A small helical binder for a winged helix-turn-helix regulator

The problem at this site was one of mixed chemistry. The target was a winged helix-turn-helix transcriptional regulator from Actinomycetota, a member of a family best known for binding DNA. The patch in question was built largely from its helices, and it set small, greasy side chains right beside charged ones. A binder therefore had to do two jobs at once: cover the greasy surface, and offer partners to an acid and a base that would otherwise lose their water for nothing. Everything that follows, structures and outcomes alike, was computed from a model's own scoring of the interface, and nothing was measured at the bench.

Target sequence: MNPTPALALGRADGPAECTHTDTVATFFRALADPTRLKLMEFILGGERTSADCVAHAGISQPRVSVHLSCLVDCGYVTARRDGKKLRYSIGDPRVADLVVLARALAADNAAALACCPRISPAPRPHPRQR
Starting binder sequence: DARQRLHAALVELQDAVHEVRSSGASPEKVRRVSRLYKRAIEAFMRLIGSDADARAYARLRREVRAAYREVKRIQRQ

Folding the sequences together gives this model.
Amino acid sequence: MNPTPALALGRADGPAECTHTDTVATFFRALADPTRLKLMEFILGGERTSADCVAHAGISQPRVSVHLSCLVDCGYVTARRDGKKLRYSIGDPRVADLVVLARALAADNAAALACCPRISPAPRPHPRQR
Amino acid sequence: DARQRLHAALVELQDAVHEVRSSGASPEKVRRVSRLYKRAIEAFMRLIGSDADARAYARLRREVRAAYREVKRIQRQ
Repeated sequence: MNPTPALALGRADGPAECTHTDTVATFFRALADPTRLKLMEFILGGERTSADCVAHAGISQPRVSVHLSCLVDCGYVTARRDGKKLRYSIGDPRVADLVVLARALAADNAAALACCPRISPAPRPHPRQR
Repeated sequence: DARQRLHAALVELQDAVHEVRSSGASPEKVRRVSRLYKRAIEAFMRLIGSDADARAYARLRREVRAAYREVKRIQRQ
């Protein structure tokens, strides 16, 4: 089927061969980065420029650009050209619904999540509560 | 867009409730803000599970913003 020298190890998942469960896992993995989630939460409130996102995230512009590109490529965020800048917004309101519900569930289980070493060897608290 | 504005209001409420819960507030304050928050999330879940229109989203947003102001009042007590 695949001509497989040992190079197949470590390759990114191919969407044509993913199960539905694998696709859902990839969906959650895209949101698992705290910076990407912080940007999602910010964009939930309305259309934002790259500069708005940099000011909000508190990290360098190249780092923010990588995260925004990931969110666009994964389909969570839509980029609209406005002259020389891009404006980012949520593409599907169900993504925003999910983020709100995820925040509620995480808050309900905060103690269990903080004590679970299997998810993160060095869990990071949210540096900003807003 | 009414749904988008509701999402923003819910995030603000969630942040305010988290601030109270993480500040060493009395158990009574924590219970009061948690009740406001639970009602807001339950209403949101009912809304997205229904065939709601823009007016329903706008109505819940108003309730969420009122809950936010009450959380801030409790926090200052």

The starting binder was a 77-residue helical protein that met the target with its first two helices. On helix 1, binder Arg3 and His7 both reached target Asp97, by a salt bridge and a hydrogen bond, and both packed against target Pro93. Further along, binder Gln14 and Asp15 engaged target Arg103, while binder Leu10 and Val11 covered target Val100 and Leu44. On helix 2, binder Tyr37 and Ile41 rested on target Ala104, Phe44 and Met45 met target Leu101, and Ile48 lay against target Asp97. Each mutant below was built on the parent, meaning the best design up to that point.

1. The first mutant carried two edits: tryptophan in place of Arg21, late in helix 1, and aspartate in place of Ile48 on helix 2. It was predicted to be a much weaker binder, and the parent stayed as it was. Arg21 had made only a marginal contact with target Ala107, whereas Ile48 had packed on target Asp97. The model could no longer place the mutant with confidence. One likely reason is charge: the new aspartate would have put a second negative group next to Asp97.

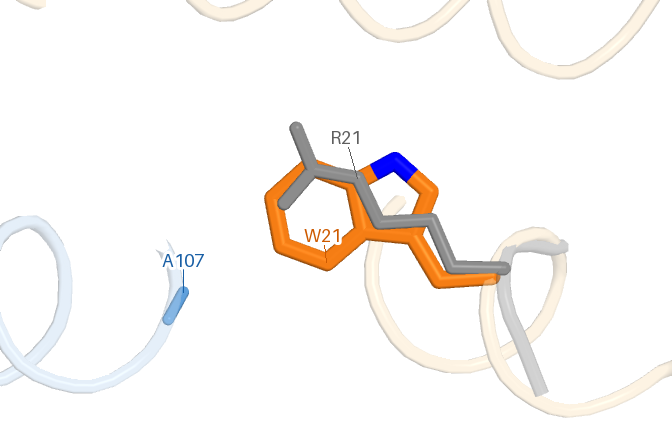
Close-up of tryptophan in place of Arg21, laid onto the earlier design's pose, with the old side chain gray, the new one orange and target Ala107 blue. In every panel, a dashed line is a polar contact in that particular model; the text goes by what most predictions agree on, which may be fewer bonds.

2. The next mutant had a single edit on helix 2, glutamate in place of Met45. It was predicted to be advantageous, a plain gain, and it became the new parent. Met45 had packed on target Leu101, and Glu45 packed there too. The contacts looked the same before and after, so they do not explain the improvement.

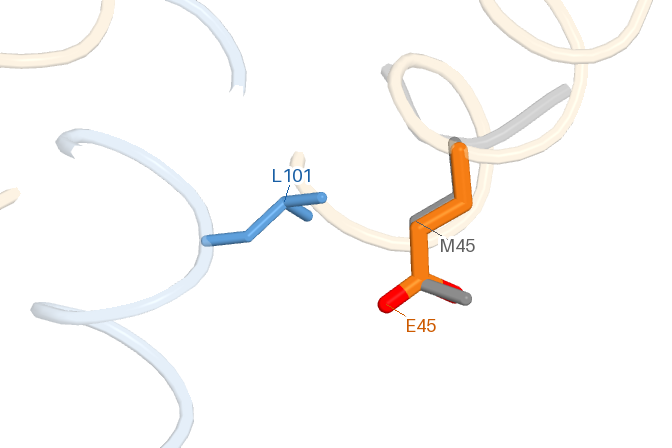
Close-up of glutamate in place of Met45, with target Leu101.

3. Two edits near the start of helix 1 came next: tryptophan in place of Arg3 and leucine in place of His7. A large predicted loss followed, and the parent was kept. Arg3 had paired with target Asp97 and packed on Pro93; His7 had hydrogen-bonded to the same aspartate while packing on Leu44, Pro93 and Ala96. No reliable pose came back for the mutant. Both new side chains were greasy and neither could answer the charge on Asp97, which probably contributed.

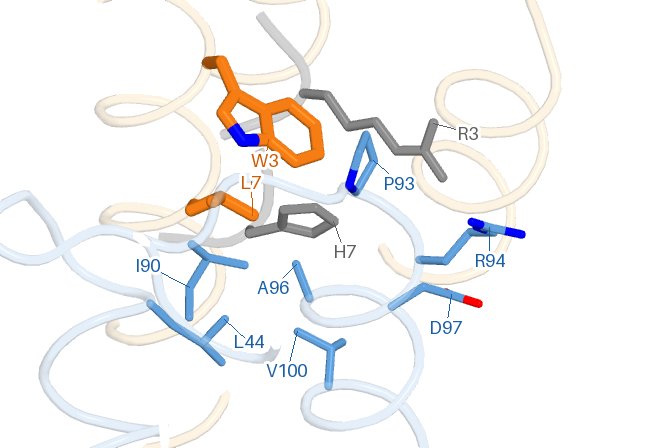
Close-up of tryptophan in place of Arg3 and leucine in place of His7, with target residues including Leu44, Pro93, Ala96 and Asp97.

4. This mutant combined three edits on helix 1: lysine in place of Arg3, arginine in place of Gln4, and valine in place of Gln14. It was expected to bind far more weakly, so the parent did not change. In the parent, Gln4 had only brushed target Leu44 and Gly46, but the side chain of Gln14 had hydrogen-bonded to Arg103 and to the backbone of Val100. The mutant's own contacts could not be read with confidence. Valine has no polar group with which to replace those bonds, a plausible part of the loss, though the three edits were never separated.

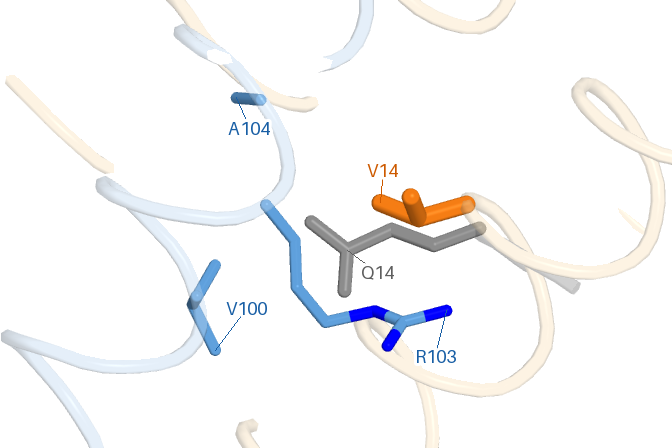
Close-up of valine in place of Gln14, with target Val100, Arg103 and Ala104.

5. Here the edits were glutamate in place of Asp15 on helix 1, and arginine in place of Tyr37 and leucine in place of Glu45 on helix 2. The combination was predicted to be severely damaging, and the parent was retained. Asp15 had formed a salt bridge with target Arg103, Tyr37 had packed on Ala104, and Glu45 had packed on Leu101. With the mutant's placement uncertain, the contacts could not show which edit did the harm. On paper, glutamate kept the negative charge and leucine suited a greasy neighbor, a reminder that matching chemistry by eye is not enough.

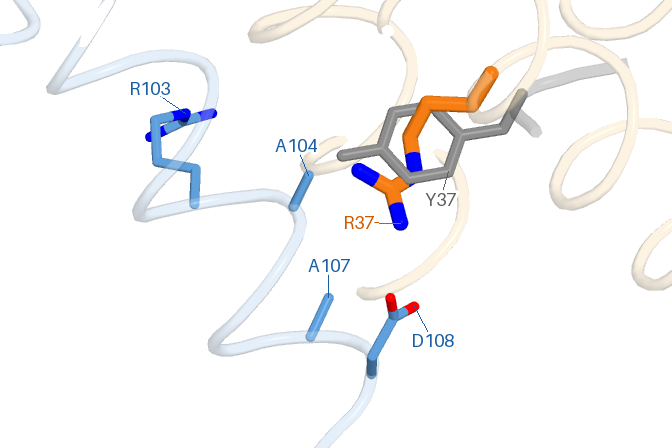
Close-up of arginine in place of Tyr37, laid onto the earlier design's pose, with target Arg103, Ala104, Ala107 and Asp108.

6. The sixth mutant placed histidine in place of Arg3 and proline in place of Asp15, both on helix 1. Its predicted loss was large, and the parent carried on unchanged. The two original residues had each held a salt bridge, Arg3 with target Asp97 and Asp15 with target Arg103. The model gave no dependable pose for the replacement pair. Proline carries no charge and histidine is often neutral, so weakened charge pairing at both ends is a reasonable inference.

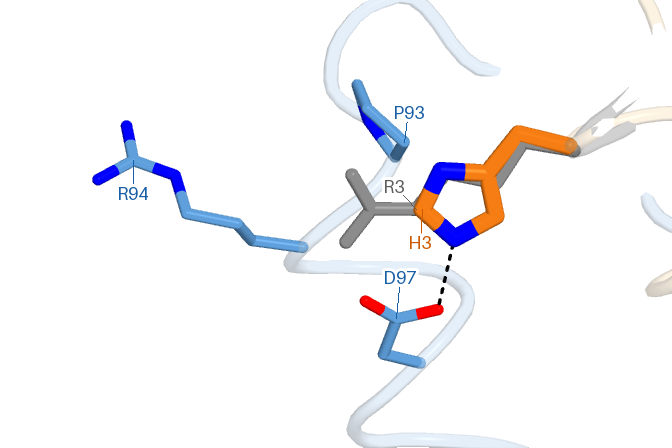
Close-up of histidine in place of Arg3, with target Pro93, Arg94 and Asp97.

7. Two more helix 1 edits followed: tyrosine in place of Ala8 and glutamate in place of Asp15. The mutant was expected to be a weaker binder, by a plain margin, and was set aside. Ala8 had sat lightly against target Leu44 and Gly45; Tyr8 packed on Gly45. Glu15 kept the salt bridge to target Arg103. Since that pairing survived, the bulk of tyrosine may have been the trouble, but the mutant did not isolate it.

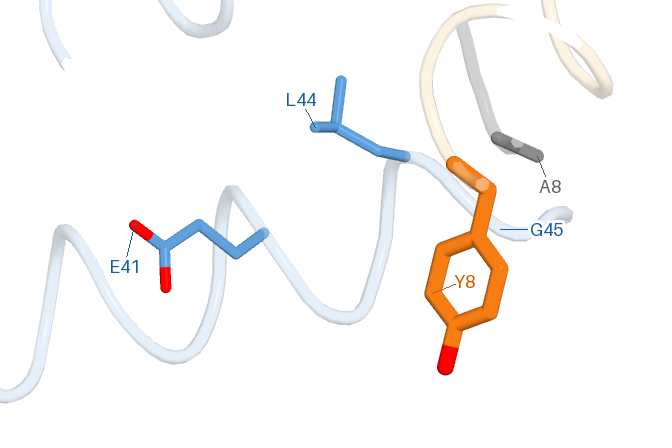
Close-up of tyrosine in place of Ala8, with target Glu41, Leu44 and Gly45.

8. The edits this time were phenylalanine in place of Ala8 and lysine in place of Leu10, again on helix 1. They were predicted to be strongly damaging together, and the parent remained. Leu10 had packed on target Val100, while Ala8 had made only slight contact with Leu44 and Gly45. Confidence in the pose was lost. Lysine brought a positive charge to a place where one greasy side chain had met another, a likely cost, although the large ring at position 8 may have added to it.

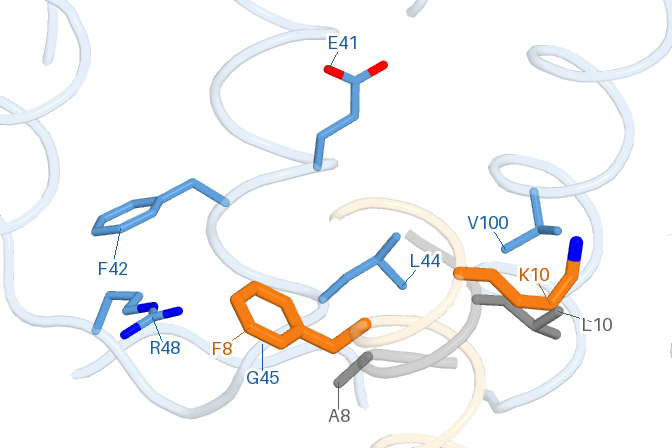
Close-up of phenylalanine in place of Ala8 and lysine in place of Leu10, with target residues including Leu44, Gly45 and Val100.

9. Three helix 1 edits arrived together: tryptophan in place of Arg3, serine in place of Ala8, and asparagine in place of Gln14. The outcome was another large predicted loss, with no change of parent. Arg3 had supplied the salt bridge to target Asp97, and Gln14 the hydrogen bonds to Arg103 and the Val100 backbone. The mutant had no trustworthy pose to compare. Tryptophan could not replace the lost positive charge, and asparagine, though polar like glutamine, is shorter. Either could have mattered.

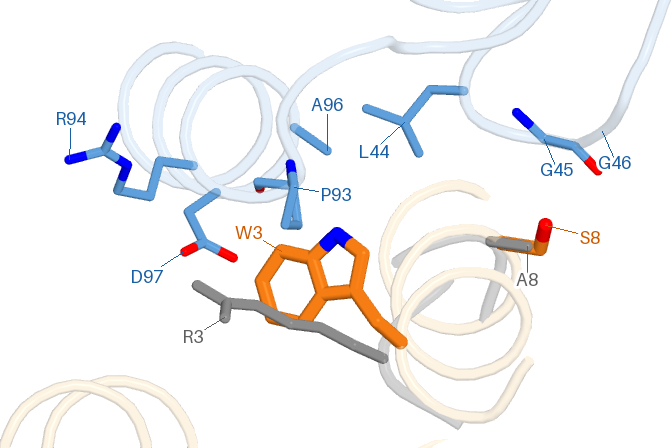
Close-up of tryptophan in place of Arg3 and serine in place of Ala8, laid onto the earlier design's pose, with target residues including Leu44, Gly45, Pro93 and Asp97.

10. A single edit came next, tryptophan in place of Val11, in the middle of the helix 1 face. It was predicted to be damaging, to a plain degree, and the parent held its place. Val11 had packed on target Leu44 alone, whereas Trp11 spread over Glu41, Leu44, Val99, Val100 and Arg103. In the same model, Gln14 lost its hydrogen bond to the backbone of Val100. The larger side chain made more contacts but perhaps crowded out a better one.

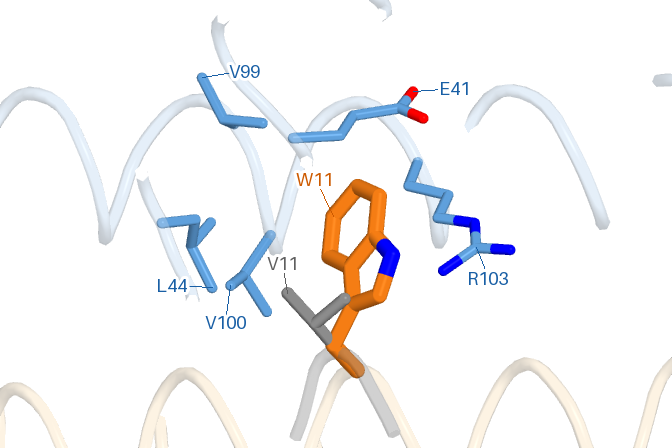
Close-up of tryptophan in place of Val11, with target Glu41, Leu44, Val99, Val100 and Arg103.

11. This mutant had lysine in place of Arg3 on helix 1, with tryptophan in place of Tyr37 and arginine in place of Ile41 on helix 2. It was expected to be a much weaker binder and was not carried forward. Lys3 kept the salt bridge to target Asp97 but no longer packed on Pro93, and His7 lost its own packing there. Trp37 still covered Ala104. Arg41 made only passing contact with Ala104 and Asp108, where Ile41 had packed firmly on the alanine. Trading a greasy side chain for a charged one probably hurt, alongside the losses at Pro93.

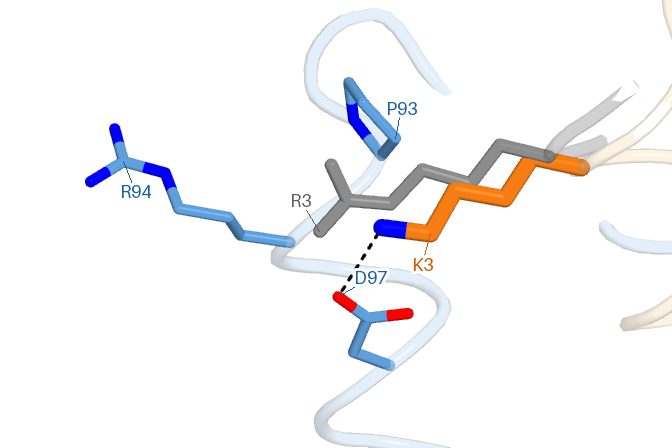
Close-up of lysine in place of Arg3, with target Pro93, Arg94 and Asp97.

12. Two greasy edits on helix 1 were paired here: valine in place of Ala8 and leucine in place of Val11. The pair was predicted to be advantageous, a plain gain, and this mutant became the parent. Val8 packed on target Gly45, which Ala8 had scarcely met. Leu11 covered Glu41, Leu44 and Arg103, and its backbone hydrogen-bonded to Arg103. Modest added bulk seems to have filled space that the smaller side chains left open, but the two edits cannot be credited separately.

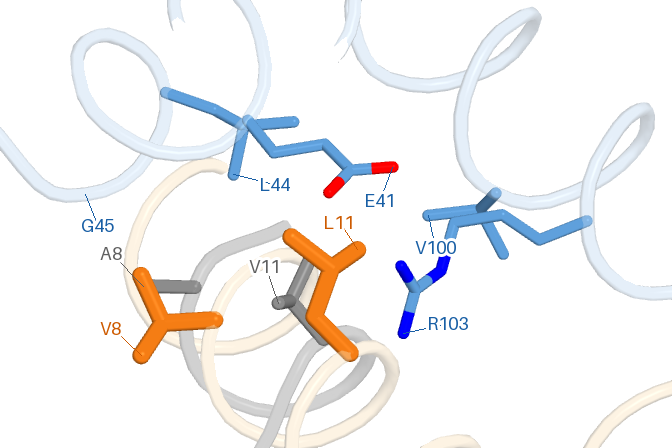
Close-up of valine in place of Ala8 and leucine in place of Val11, with target Glu41, Leu44, Gly45, Val100 and Arg103.

13. The only edit in this mutant was glycine in place of Ser23, near the end of helix 1. A large loss was predicted, and the parent stood. Ser23 had no lasting contact with the target, and the mutant's pose was too uncertain to interpret. The contacts therefore offer no explanation. Glycine does tend to make a helix more flexible, so the harm may have come from within the binder.

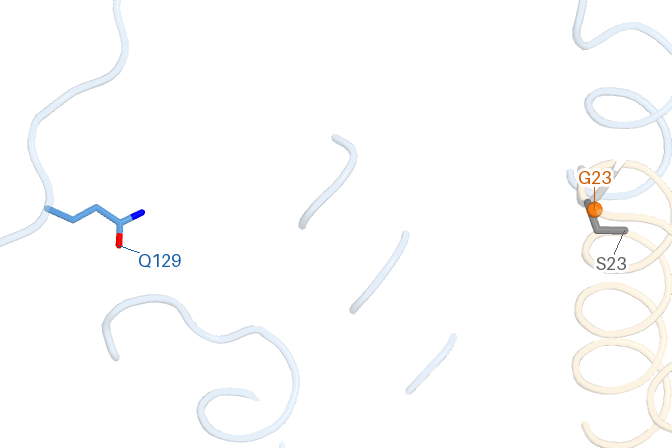
Close-up of glycine in place of Ser23, with target Gln129.

14. Next came leucine in place of Val8, tyrosine in place of Ser22 and arginine in place of Ser23, all on helix 1. The mutant was expected to be a plainly weaker binder, leaving the parent in place. Leu8 packed on target Gly45 just as Val8 had, and positions 22 and 23 lacked steady target contacts both before and after. Nothing in the contacts accounts for the drop, and none of the three edits can be singled out.

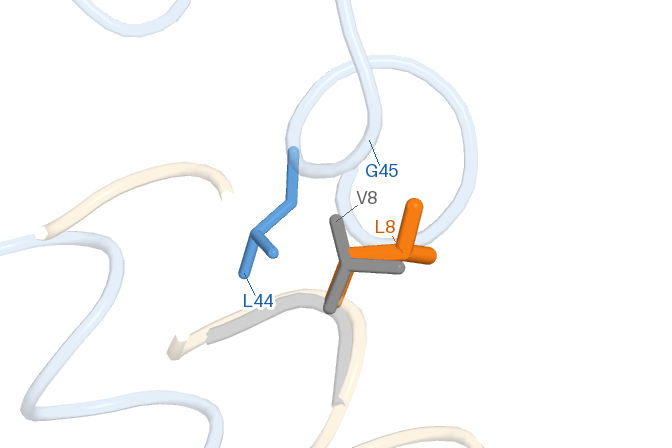
Close-up of leucine in place of Val8, with target Leu44 and Gly45.

15. Threonine in place of Ser22 on helix 1 was joined by alanine in place of Val33 and glutamate in place of Tyr37 on helix 2. Together they gave a plain predicted gain, and the mutant replaced the parent. Tyr37 had packed on target Ala104; Glu37 had no steady contact with the target at all. Positions 22 and 33 had none in either version. The design thus improved while losing a contact, which the interface does not explain, and the credit belongs to the set.

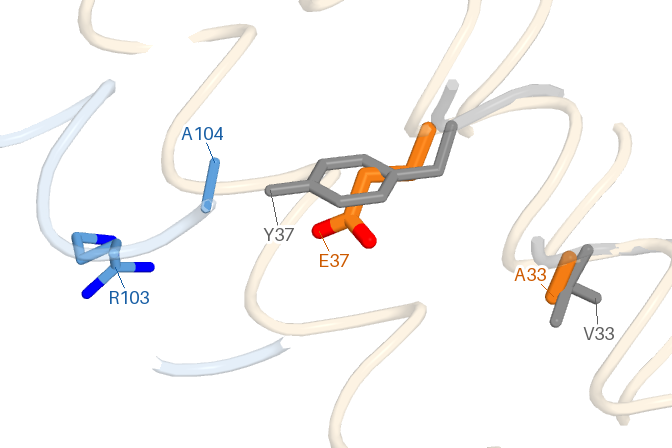
Close-up of glutamate in place of Tyr37 and alanine in place of Val33, with target Arg103 and Ala104.

16. The last mutant had one edit, asparagine in place of His7 on helix 1. It was predicted to be strongly damaging, so the parent was not replaced. Asn7 kept the hydrogen bond to target Asp97 and the packing on Ala96, but lost the packing on Leu44, Pro93 and Asp97. Leu11 picked up a contact with Val100, which did not make up for it. The smaller, non-aromatic side chain could hold the polar bond but probably not cover the surface around it.

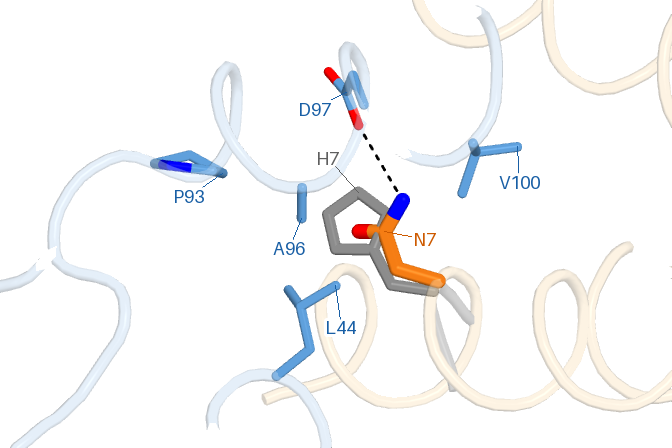
Close-up of asparagine in place of His7, with target Leu44, Pro93, Ala96, Asp97 and Val100.

The best design overall was therefore the mutant from paragraph 15. It carried Val8, Leu11, Thr22, Ala33, Glu37 and Glu45, and it was predicted to be a far stronger binder than the starting design.

Final binder sequence: DARQRLHVALLELQDAVHEVRTSGASPEKVRRASRLEKRAIEAFERLIGSDADARAYARLRREVRAAYREVKRIQRQ

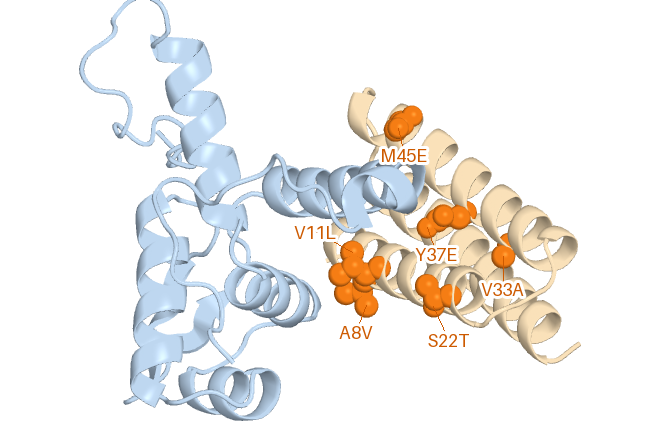
The whole final complex, with the target pale blue, the binder pale orange, and the side chains that differ from the start shown as orange spheres.

What, then, did this target want from a binder? The predictions favored a helix 1 that answered charge at both ends of the site. Near target Asp97, they favored arginine at position 3, which paired with the acid and packed on Pro93, though its replacements were only ever tried alongside other edits. The case for histidine at position 7 was firmer: asparagine alone kept the hydrogen bond and still brought a large predicted loss, so the side chain there should both bond and cover. Near target Arg103, glutamine at 14 and an acid at 15 looked worth keeping. Glutamate at 15 could hold the salt bridge, but appeared only in weaker combinations.

Between those ends, the site favored greasy side chains of moderate size. Leucine at 10 suited target Val100. Leucine at 11 and valine at 8 came in together with a gain, while tryptophan at 11 was worse by itself, and the bulkier choices at 8 all sat in weaker mutants. On helix 2, isoleucine at 41 and 48 and phenylalanine at 44 covered the greasy surface. Charged replacements at 41 and 48 fell in much weaker combinations, and position 44 was never tested.

At the remaining positions, contacts were a poor guide. Glutamate at 45 helped by itself, and glutamate at 37 arrived with a gain despite touching nothing. The predictions advise against an acid facing Asp97, oversized rings at the center of helix 1, and glycine at position 23, even though that residue lies away from the interface.